Target, a CBM2 domain-containing protein from Actinomycetes: MSLNSWNGGFVATVTVTAGSSGTNGWTVSMTLPSGATITNTWNAQASGTSGAVRFTNVSYNGRIAAGQSTQFGFQGTGSATGMTPSCTAS

Starting minibinder: SNQENNARLFAAIKQFMASIRQLEQFARTSGDIGELLKQVRNMFQAIRNFERMLSPEQQRLFRRDIRRLFRMLRRLERRLRRMKAAAQ

Co-folded model of the target and the binder:
């Protein structure tokens, strides 16, 4: 994950890398720190804006060949320091 | 410091640019034009919100870079709309 945070806001990009079996859909889970709120998400669908959030693929980026990657991003307000993604593939 | 803050803001602009370039690649290979247009609209909103977070001085400093991001998105949007019209 690449996180860039400044006074009052942040932009994050997340790289989803397929394992040896590839993926046919993916979910990335993370918990946002208190005070951080997502305002925009692209190349993924977000389950919410704060706290425990799940990001799922969109129609064109869920299938990833083994060892290859896709990327999604989100933007928000507050401080996002300390976010750690957890990835689940189907 | 102002120099550290400006470096972070420029890095965010580069993240937006990379994301737009990725959308351009998906537009060349994906048949789901509707979903691509939705993601382009999401990017427009994200960049606009980013711009609103800036002070007037920061807006002036990054004005050319932000205009480039919007130009890239608008060009991509026009291409996608033409592809959608041609697919009807």
């Amino acid at each position: 994950m690449s996180l860039n945070s400044w006074n009052g806001g942040f932009v994050a990009t997340v790289t989803v890398t397929a394992g040896s079996s590839g993926t046919n859909g993916w979910t990335v889970s993370m918990t946002l720190p208190s005070g951080a709120t997502i305002t925009n998400t692209w190349n993924a669908q977000a389950s919410g804006t704060s706290g425990a959030v799940r990001f799922t693929n969109v129609s064109y980026n869920g299938r990833i060949a083994a060892g290859q990657s896709t990327q999604f991003g989100f933007q928000g307000t507050g401080s996002a320091t300390g976010m750690t993604p957890s990835c689940t593939a189907s | 410091s102002n120099q550290e803050n400006n470096a972070r803001l420029f890095a965010a602009i580069k993240q937006f640019m990379a994301s737009i370039r990725q959308l351009e690649q998906f537009a060349r290979t994906s048949g789901d034009i509707g979903e691509l247009l939705k993601q382009v609209r999401n990017m427009f909103q994200a960049i606009r919100n980013f711009e609103r977070m800036l002070s007037p001085e920061q807006q002036r400093l990054f004005r050319r870079d932000i205009r480039r991001l919007f130009r890239m998105l608008r060009r991509l949007e026009r291409r996608l709309r033409r592809m959608k019209a041609a697919a009807q």

All structures here are computed, as is every verdict on whether a change strengthens, weakens or preserves binding; none is measured.

## Candidate 1

E35L, Q39M and N49G alter binder helix 2. E35 rests on target V58 and Y60, Q39 touches Y60 and hydrogen-bonds to the target N43 backbone, and N49 bonds to target N40.

This variant is predicted to bind worse than the starting design, which remains the current lead. L35 adds contact with target S59, M39 shifts to target W42, and G49 only grazes the target. Losing the hydrogen bonds at 39 and 49 may explain the decline.

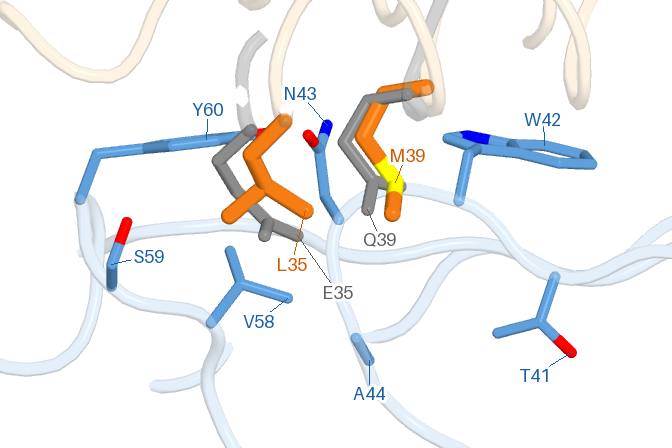
Q39M and E35L near target W42, N43 and Y60, with old side chains gray, new ones orange and target residues blue. The close-ups each come from a single predicted structure, whose polar contacts are dashed; the text follows the consensus of the predictions, so the two can differ.

## Candidate 2

R8N changes a helix 1 residue whose backbone bonds to target N4. Q45S shortens a helix 2 residue that only brushes target N40.

The model says this pair likely enhances binding, and it becomes the current lead. Binder N8 lies against target S5 and bonds to its backbone, while S45 bonds to target N40. Short polar side chains seem to suit these partners, though either substitution could be responsible.

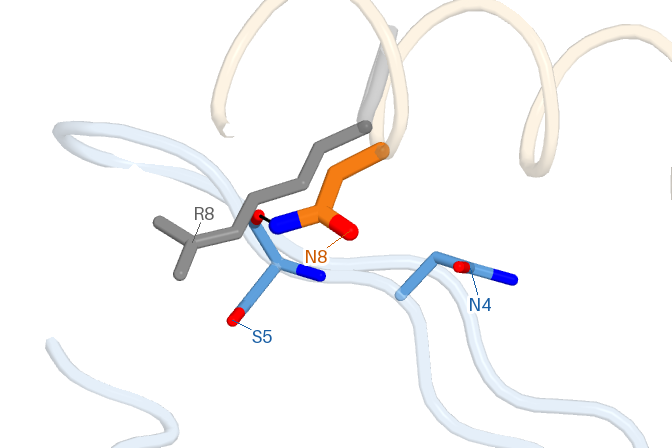
R8N beside target N4 and S5.

## Candidate 3

A12L enlarges a helix 1 residue on target V11. E35I and L36Y replace helix 2 residues that both touch target Y60.

This binder is expected to bind far more weakly than the current lead. No reliable complex emerges, so contacts cannot explain why.

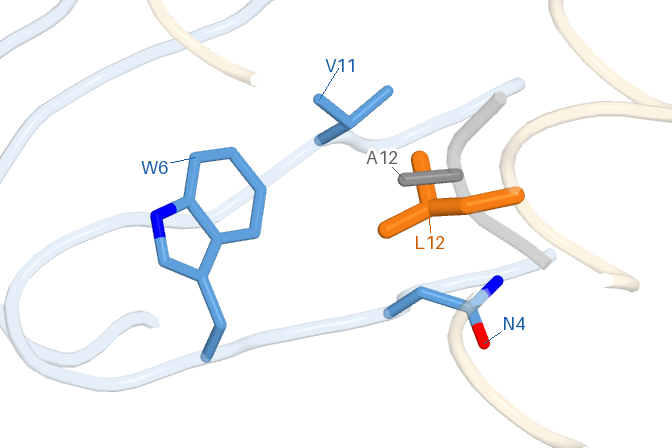
A12L with target N4, W6 and V11.

## Candidate 4

D32N neutralizes a binder loop residue bonded to target S59, and L36W enlarges the leucine against target Y60.

Predicted affinity falls far below the current lead's. W36 still meets Y60, but N32 loses the hydrogen bond, as does the distant binder S45. Aspartate may be the better acceptor for the serine hydroxyl, or the bulky indole may shift the binder.

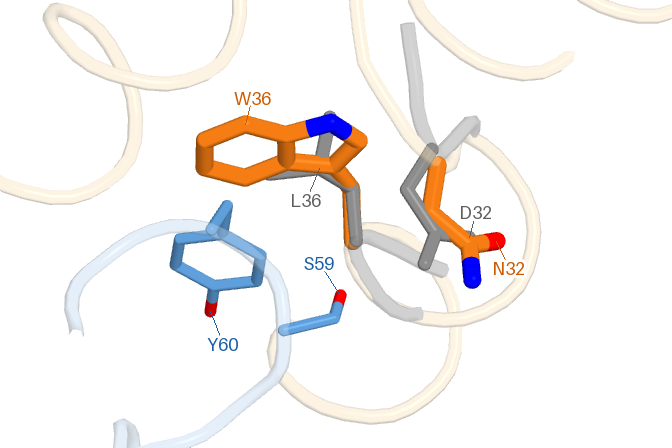
L36W and D32N beside target S59 and Y60.

## Candidate 5

E35M and Q39L make two polar neighbors of target Y60 hydrophobic. Binder Q39 also bonds to the target N43 backbone.

The variant is projected to lose much of the current lead's affinity. The model cannot place it confidently, leaving the cause uncertain, although leucine has no side-chain group to make that bond.

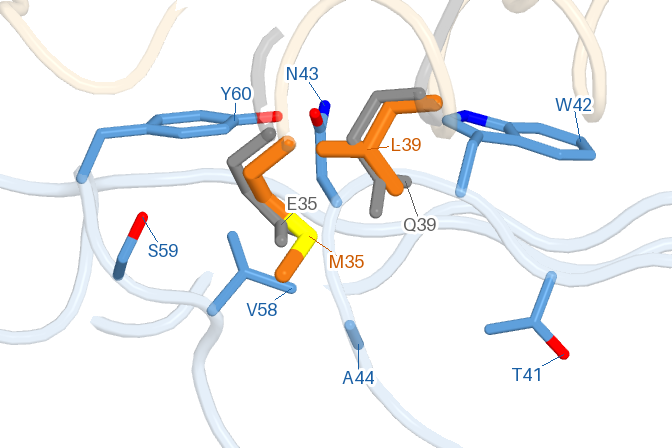
Q39L and E35M with target N43, V58 and Y60.

## Candidate 6

In helix 1, A11G trims a residue skimming target N4, and F26A removes a ring lying on target Y60 and N61. In helix 2, M43L changes a contact with target W42.

The modelled interface binds better, making this the current lead. G11 stays marginal, A26 keeps Y60 and L43 keeps W42. Binder L23 now reaches target Y60, binder A12 regains target W6, and binder Q22 bonds to the target Q71 backbone. Removing the ring may let the helix settle closer, but no substitution is tested alone.

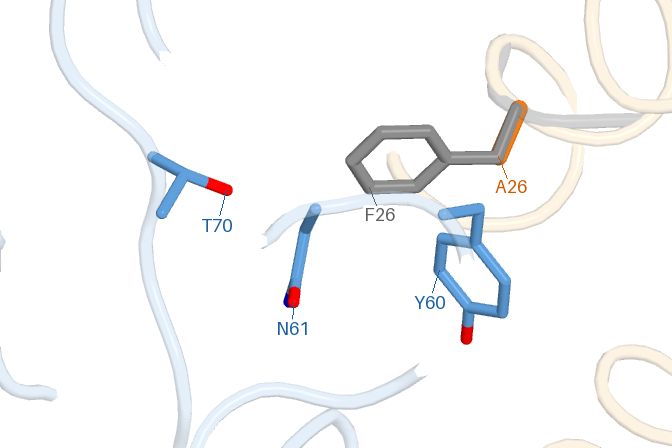
F26A beside target Y60, N61 and T70.

## Candidate 7

A12L enlarges the alanine on target W6 and V11. Q39S shortens the glutamine spanning target N43 and Y60.

According to the model, these substitutions likely diminish binding sharply from the current lead. L12 adds target N4, and S39 bonds to both N43 and Y60, but binder N8 leaves target S5 and binder Q15 loses its bond to the target S2 backbone. Leucine may be pushing helix 1 out of position.

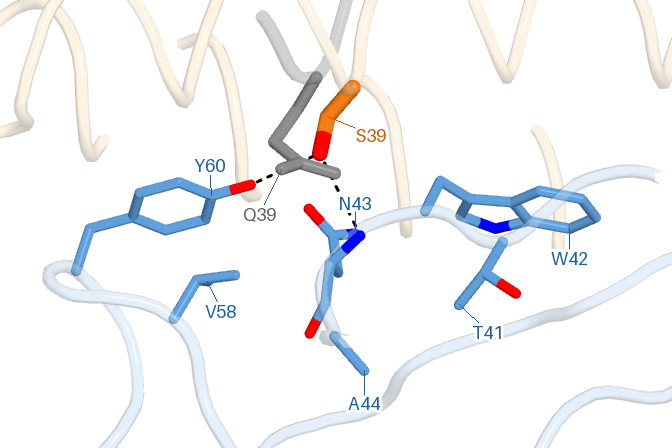
Q39S among target W42, N43 and Y60.

## Candidate 8

N5D adds a negative charge early in helix 1, against target W6. R52K changes a helix 2 residue with no lasting target contact.

This binder is predicted to bind more strongly and becomes the current lead. D5 stays on W6, K52 remains off the interface, and binder N8 gains contact with target N4. The contacts explain little, though aspartate near a helix's N-terminus can stabilize it.

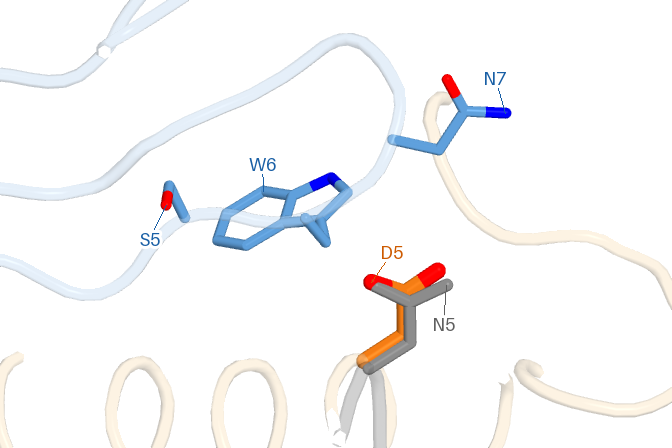
N5D beside target S5, W6 and N7.

## Candidate 9

G11A restores an alanine at the fringe of target N4, and L36M replaces the leucine on target Y60.

Computed affinity is diminished versus the current lead. Both positions keep their partners, so the contacts offer no clear cause. Flexible methionine may fit the ring less snugly than leucine.

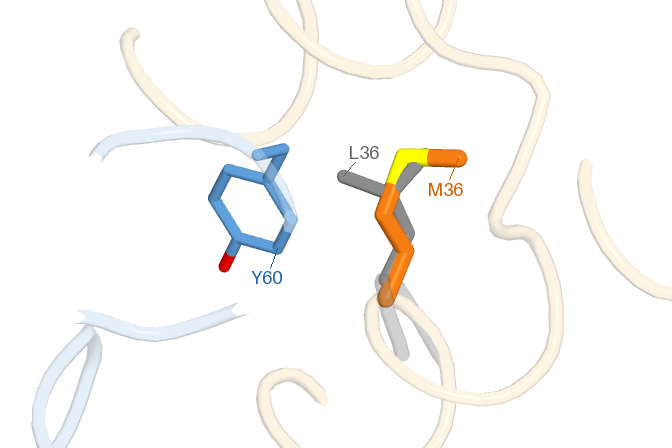
L36M against target Y60.

## Candidate 10

A12V puts a branched side chain where alanine meets target W6 and V11. E35L removes the charge beside target V58 and Y60.

The variant is expected to lose considerable affinity relative to the current lead. V12 adds target N4 and L35 adds target S59, but binder D5, N8 and L23 lose contact with target W6, N4 and Y60, respectively. Even modest bulk at 12 may displace helix 1, though E35L could also contribute.

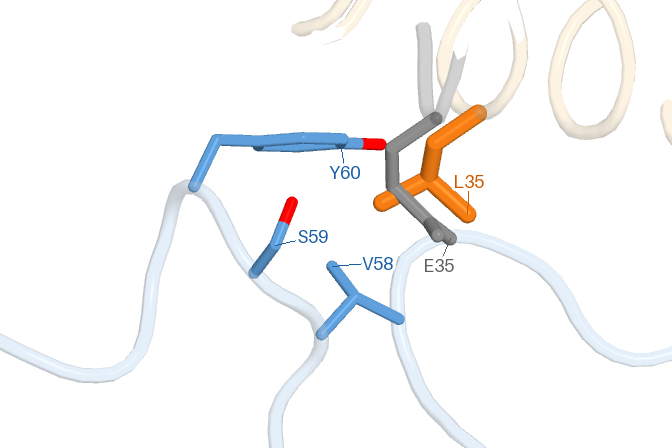
E35L with target V58, S59 and Y60.

## Candidate 11

L9A shrinks a helix 1 leucine on target W6. Q39D puts a shorter, charged residue where glutamine meets target N43 and Y60.

The predicted interface binds far worse than the current lead's. Binder A9 and D5 both lose W6. D39 bonds to N43 and Y60, while binder E35 moves from Y60 to target S59. Uncovering the tryptophan probably costs hydrophobic contact, and the new charge may add a penalty.

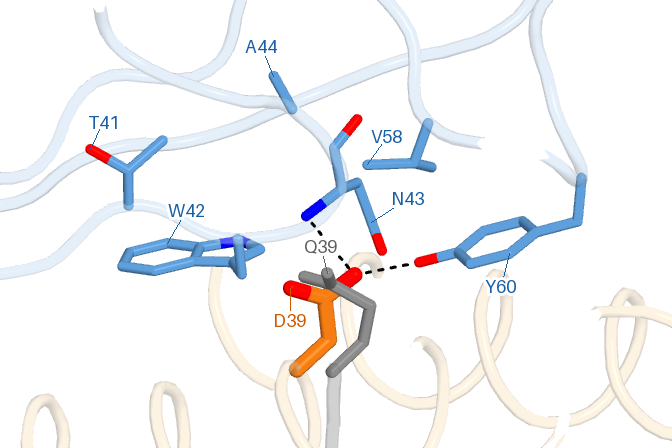
Q39D among target W42, N43 and Y60.

## Candidate 12

Q15K and F16M sit in helix 1. Q15 bonds to target S2, N4 and T13 and touches V11, while F16 lies across target V11 and W42.

The model suggests little effect on binding, and the current lead stays. K15 bonds to S2 and N4 and stretches over target L3, V11, A12 and T13, whereas M16 hardly reaches the target. Lysine's wider contact may offset the missing ring.

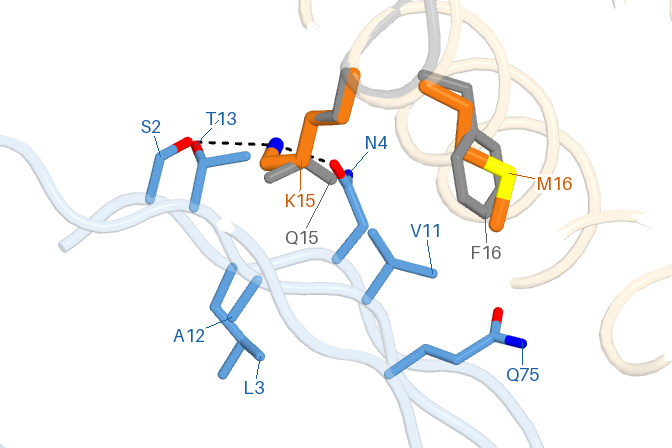
Q15K and F16M with target S2, N4, V11 and T13.

## Candidate 13

F16L and S19E change helix 1 residues on target W42, to which S19 also hydrogen-bonds. L36P replaces the helix 2 leucine on target Y60.

This binder is computed to bind much more weakly than the current lead. L16 keeps W42 but loses target V11, E19 switches its bond to target N43, and P36 still touches Y60. Proline may distort helix 2, and the lost W42 bond could matter too.

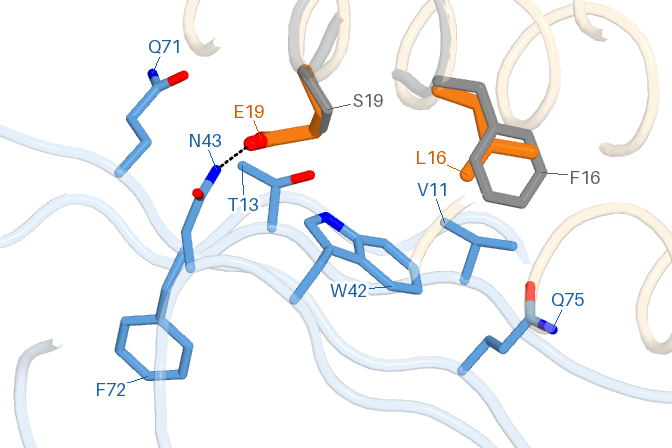
S19E and F16L near target V11, W42 and N43.

## Candidate 14

A12K places a long, charged side chain at the contact with target W6 and V11. N49E replaces the asparagine bonded to target N40.

Modelled affinity drops steeply from the current lead. K12 leaves W6 and reaches target S2 and T13, while E49 trades its bond for contact with target Q75. Binder D5 and N8 lose contacts, again suggesting that bulk at 12 dislodges helix 1.

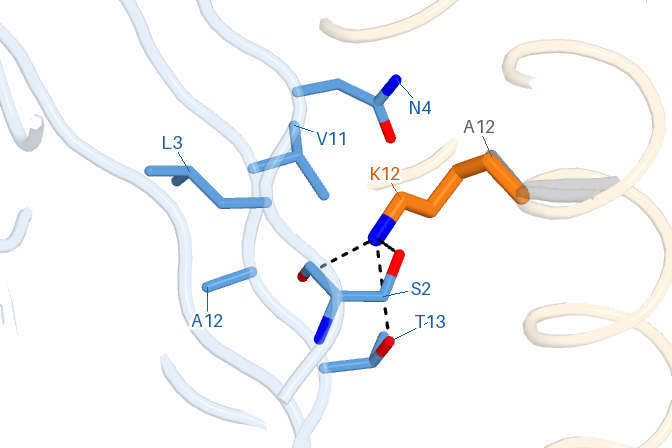
A12K near target S2, V11 and T13, with the old binder laid onto the new pose.

## Candidate 15

S19T adds a methyl to the serine bonded to target W42. In helix 2, A46E replaces an alanine against target N40 and W42, and F50V removes a ring from target W6.

The variant is predicted to forfeit much of the current lead's affinity. With no dependable pose, the cause is open; burying a charge at 46 and uncovering W6 are both plausible.

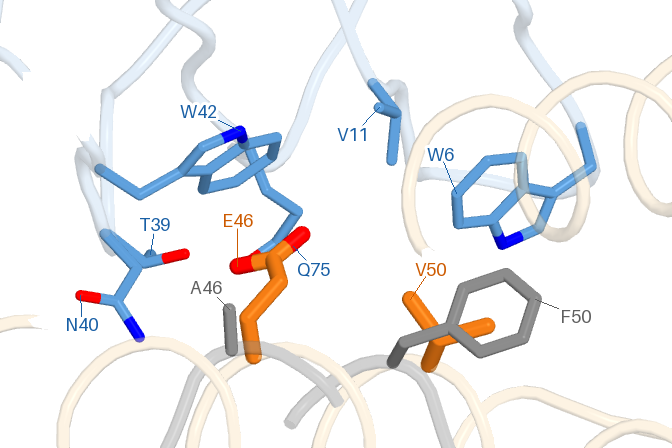
A46E and F50V with target W6, N40 and W42.

## Candidate 16

S30A changes a binder loop residue that brushes target Y60. A46I enlarges the alanine against target N40 and W42, whose backbone bonds to target Q75.

The computed interface binds far worse than the current lead's. A30 loses its faint contact. I46 keeps its partners and presses on Q75, but binder S45 loses its N40 bond and binder M53 leaves Q75. Isoleucine may wedge helix 2 away.

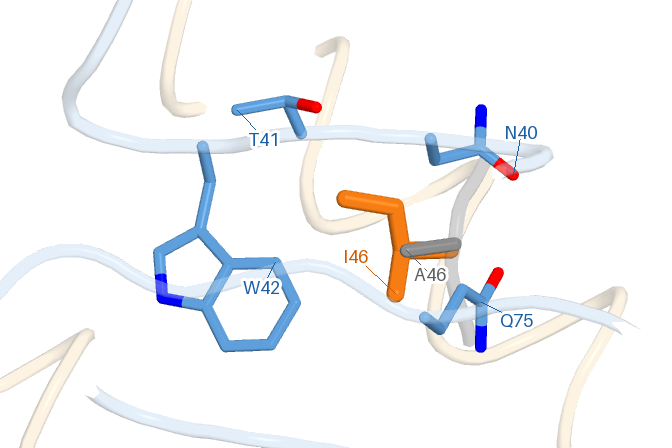
A46I among target N40, W42 and Q75.

## Candidate 17

D5S and A12Y change helix 1 contacts with target W6, with binder A12 also on target V11. A26F restores the ring beside target Y60.

By the model's account, binding is likely much diminished from the current lead. Y12 bonds to the backbone of target N4 and S5, and F26 regains target N61, but binder S5 and N8 lose their contacts. Tyrosine appears to take over N8's place on the target.

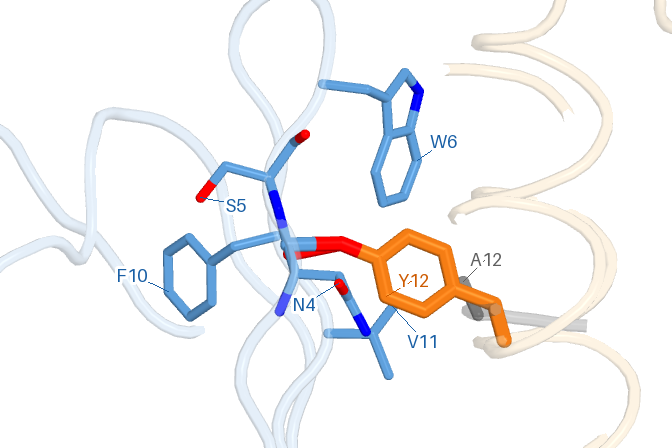
A12Y with target N4, S5, W6 and V11.

## What the predictions favor

The best design is candidate 8, carrying R8N, Q45S, A11G, F26A, M43L, N5D and R52K: SNQEDNANLFGAIKQFMASIRQLEQAARTSGDIGELLKQVRNLFSAIRNFEKMLSPEQQRLFRRDIRRLFRMLRRLERRLRRMKAAAQ

Its interface is confidently modelled, and it is predicted to bind far better than the starting design.

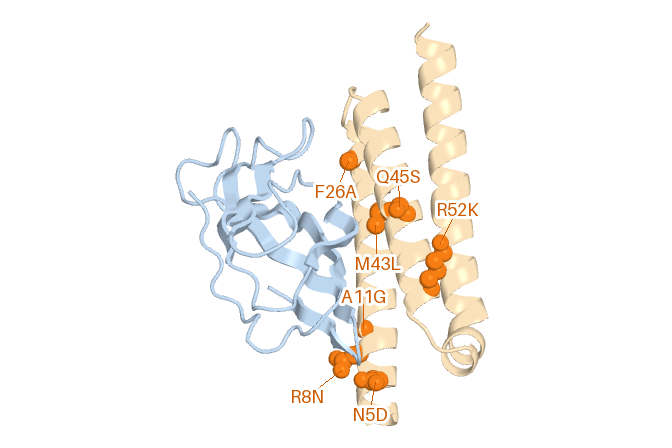
The final complex, target pale blue and binder pale orange, with side chains that differ from the start as orange spheres.

The predictions favor hydrophobic cover for three target aromatics: W6 by binder L9, F50 and M53; W42 by binder F16 and L43; and Y60 by binder L23, A26 and L36. Around these, they favor polar binder residues: N8 at target S5, Q15 at S2, S19 at W42, D32 at S59, Q39 at N43, and S45 and N49 at N40. Lysine at 15 is tolerated together with methionine at 16.

Binder positions 12 and 46 appear to need a side chain as small as alanine. Every candidate that enlarges either ranks far lower, even when the new residue touches more of the target. The predictions also disfavor replacing L36 or Q39, making E35 hydrophobic, and shrinking L9 or F50. Because substitutions always come in groups, the repeated patterns at 12, 35, 36 and 39 are firmer guides than any single result.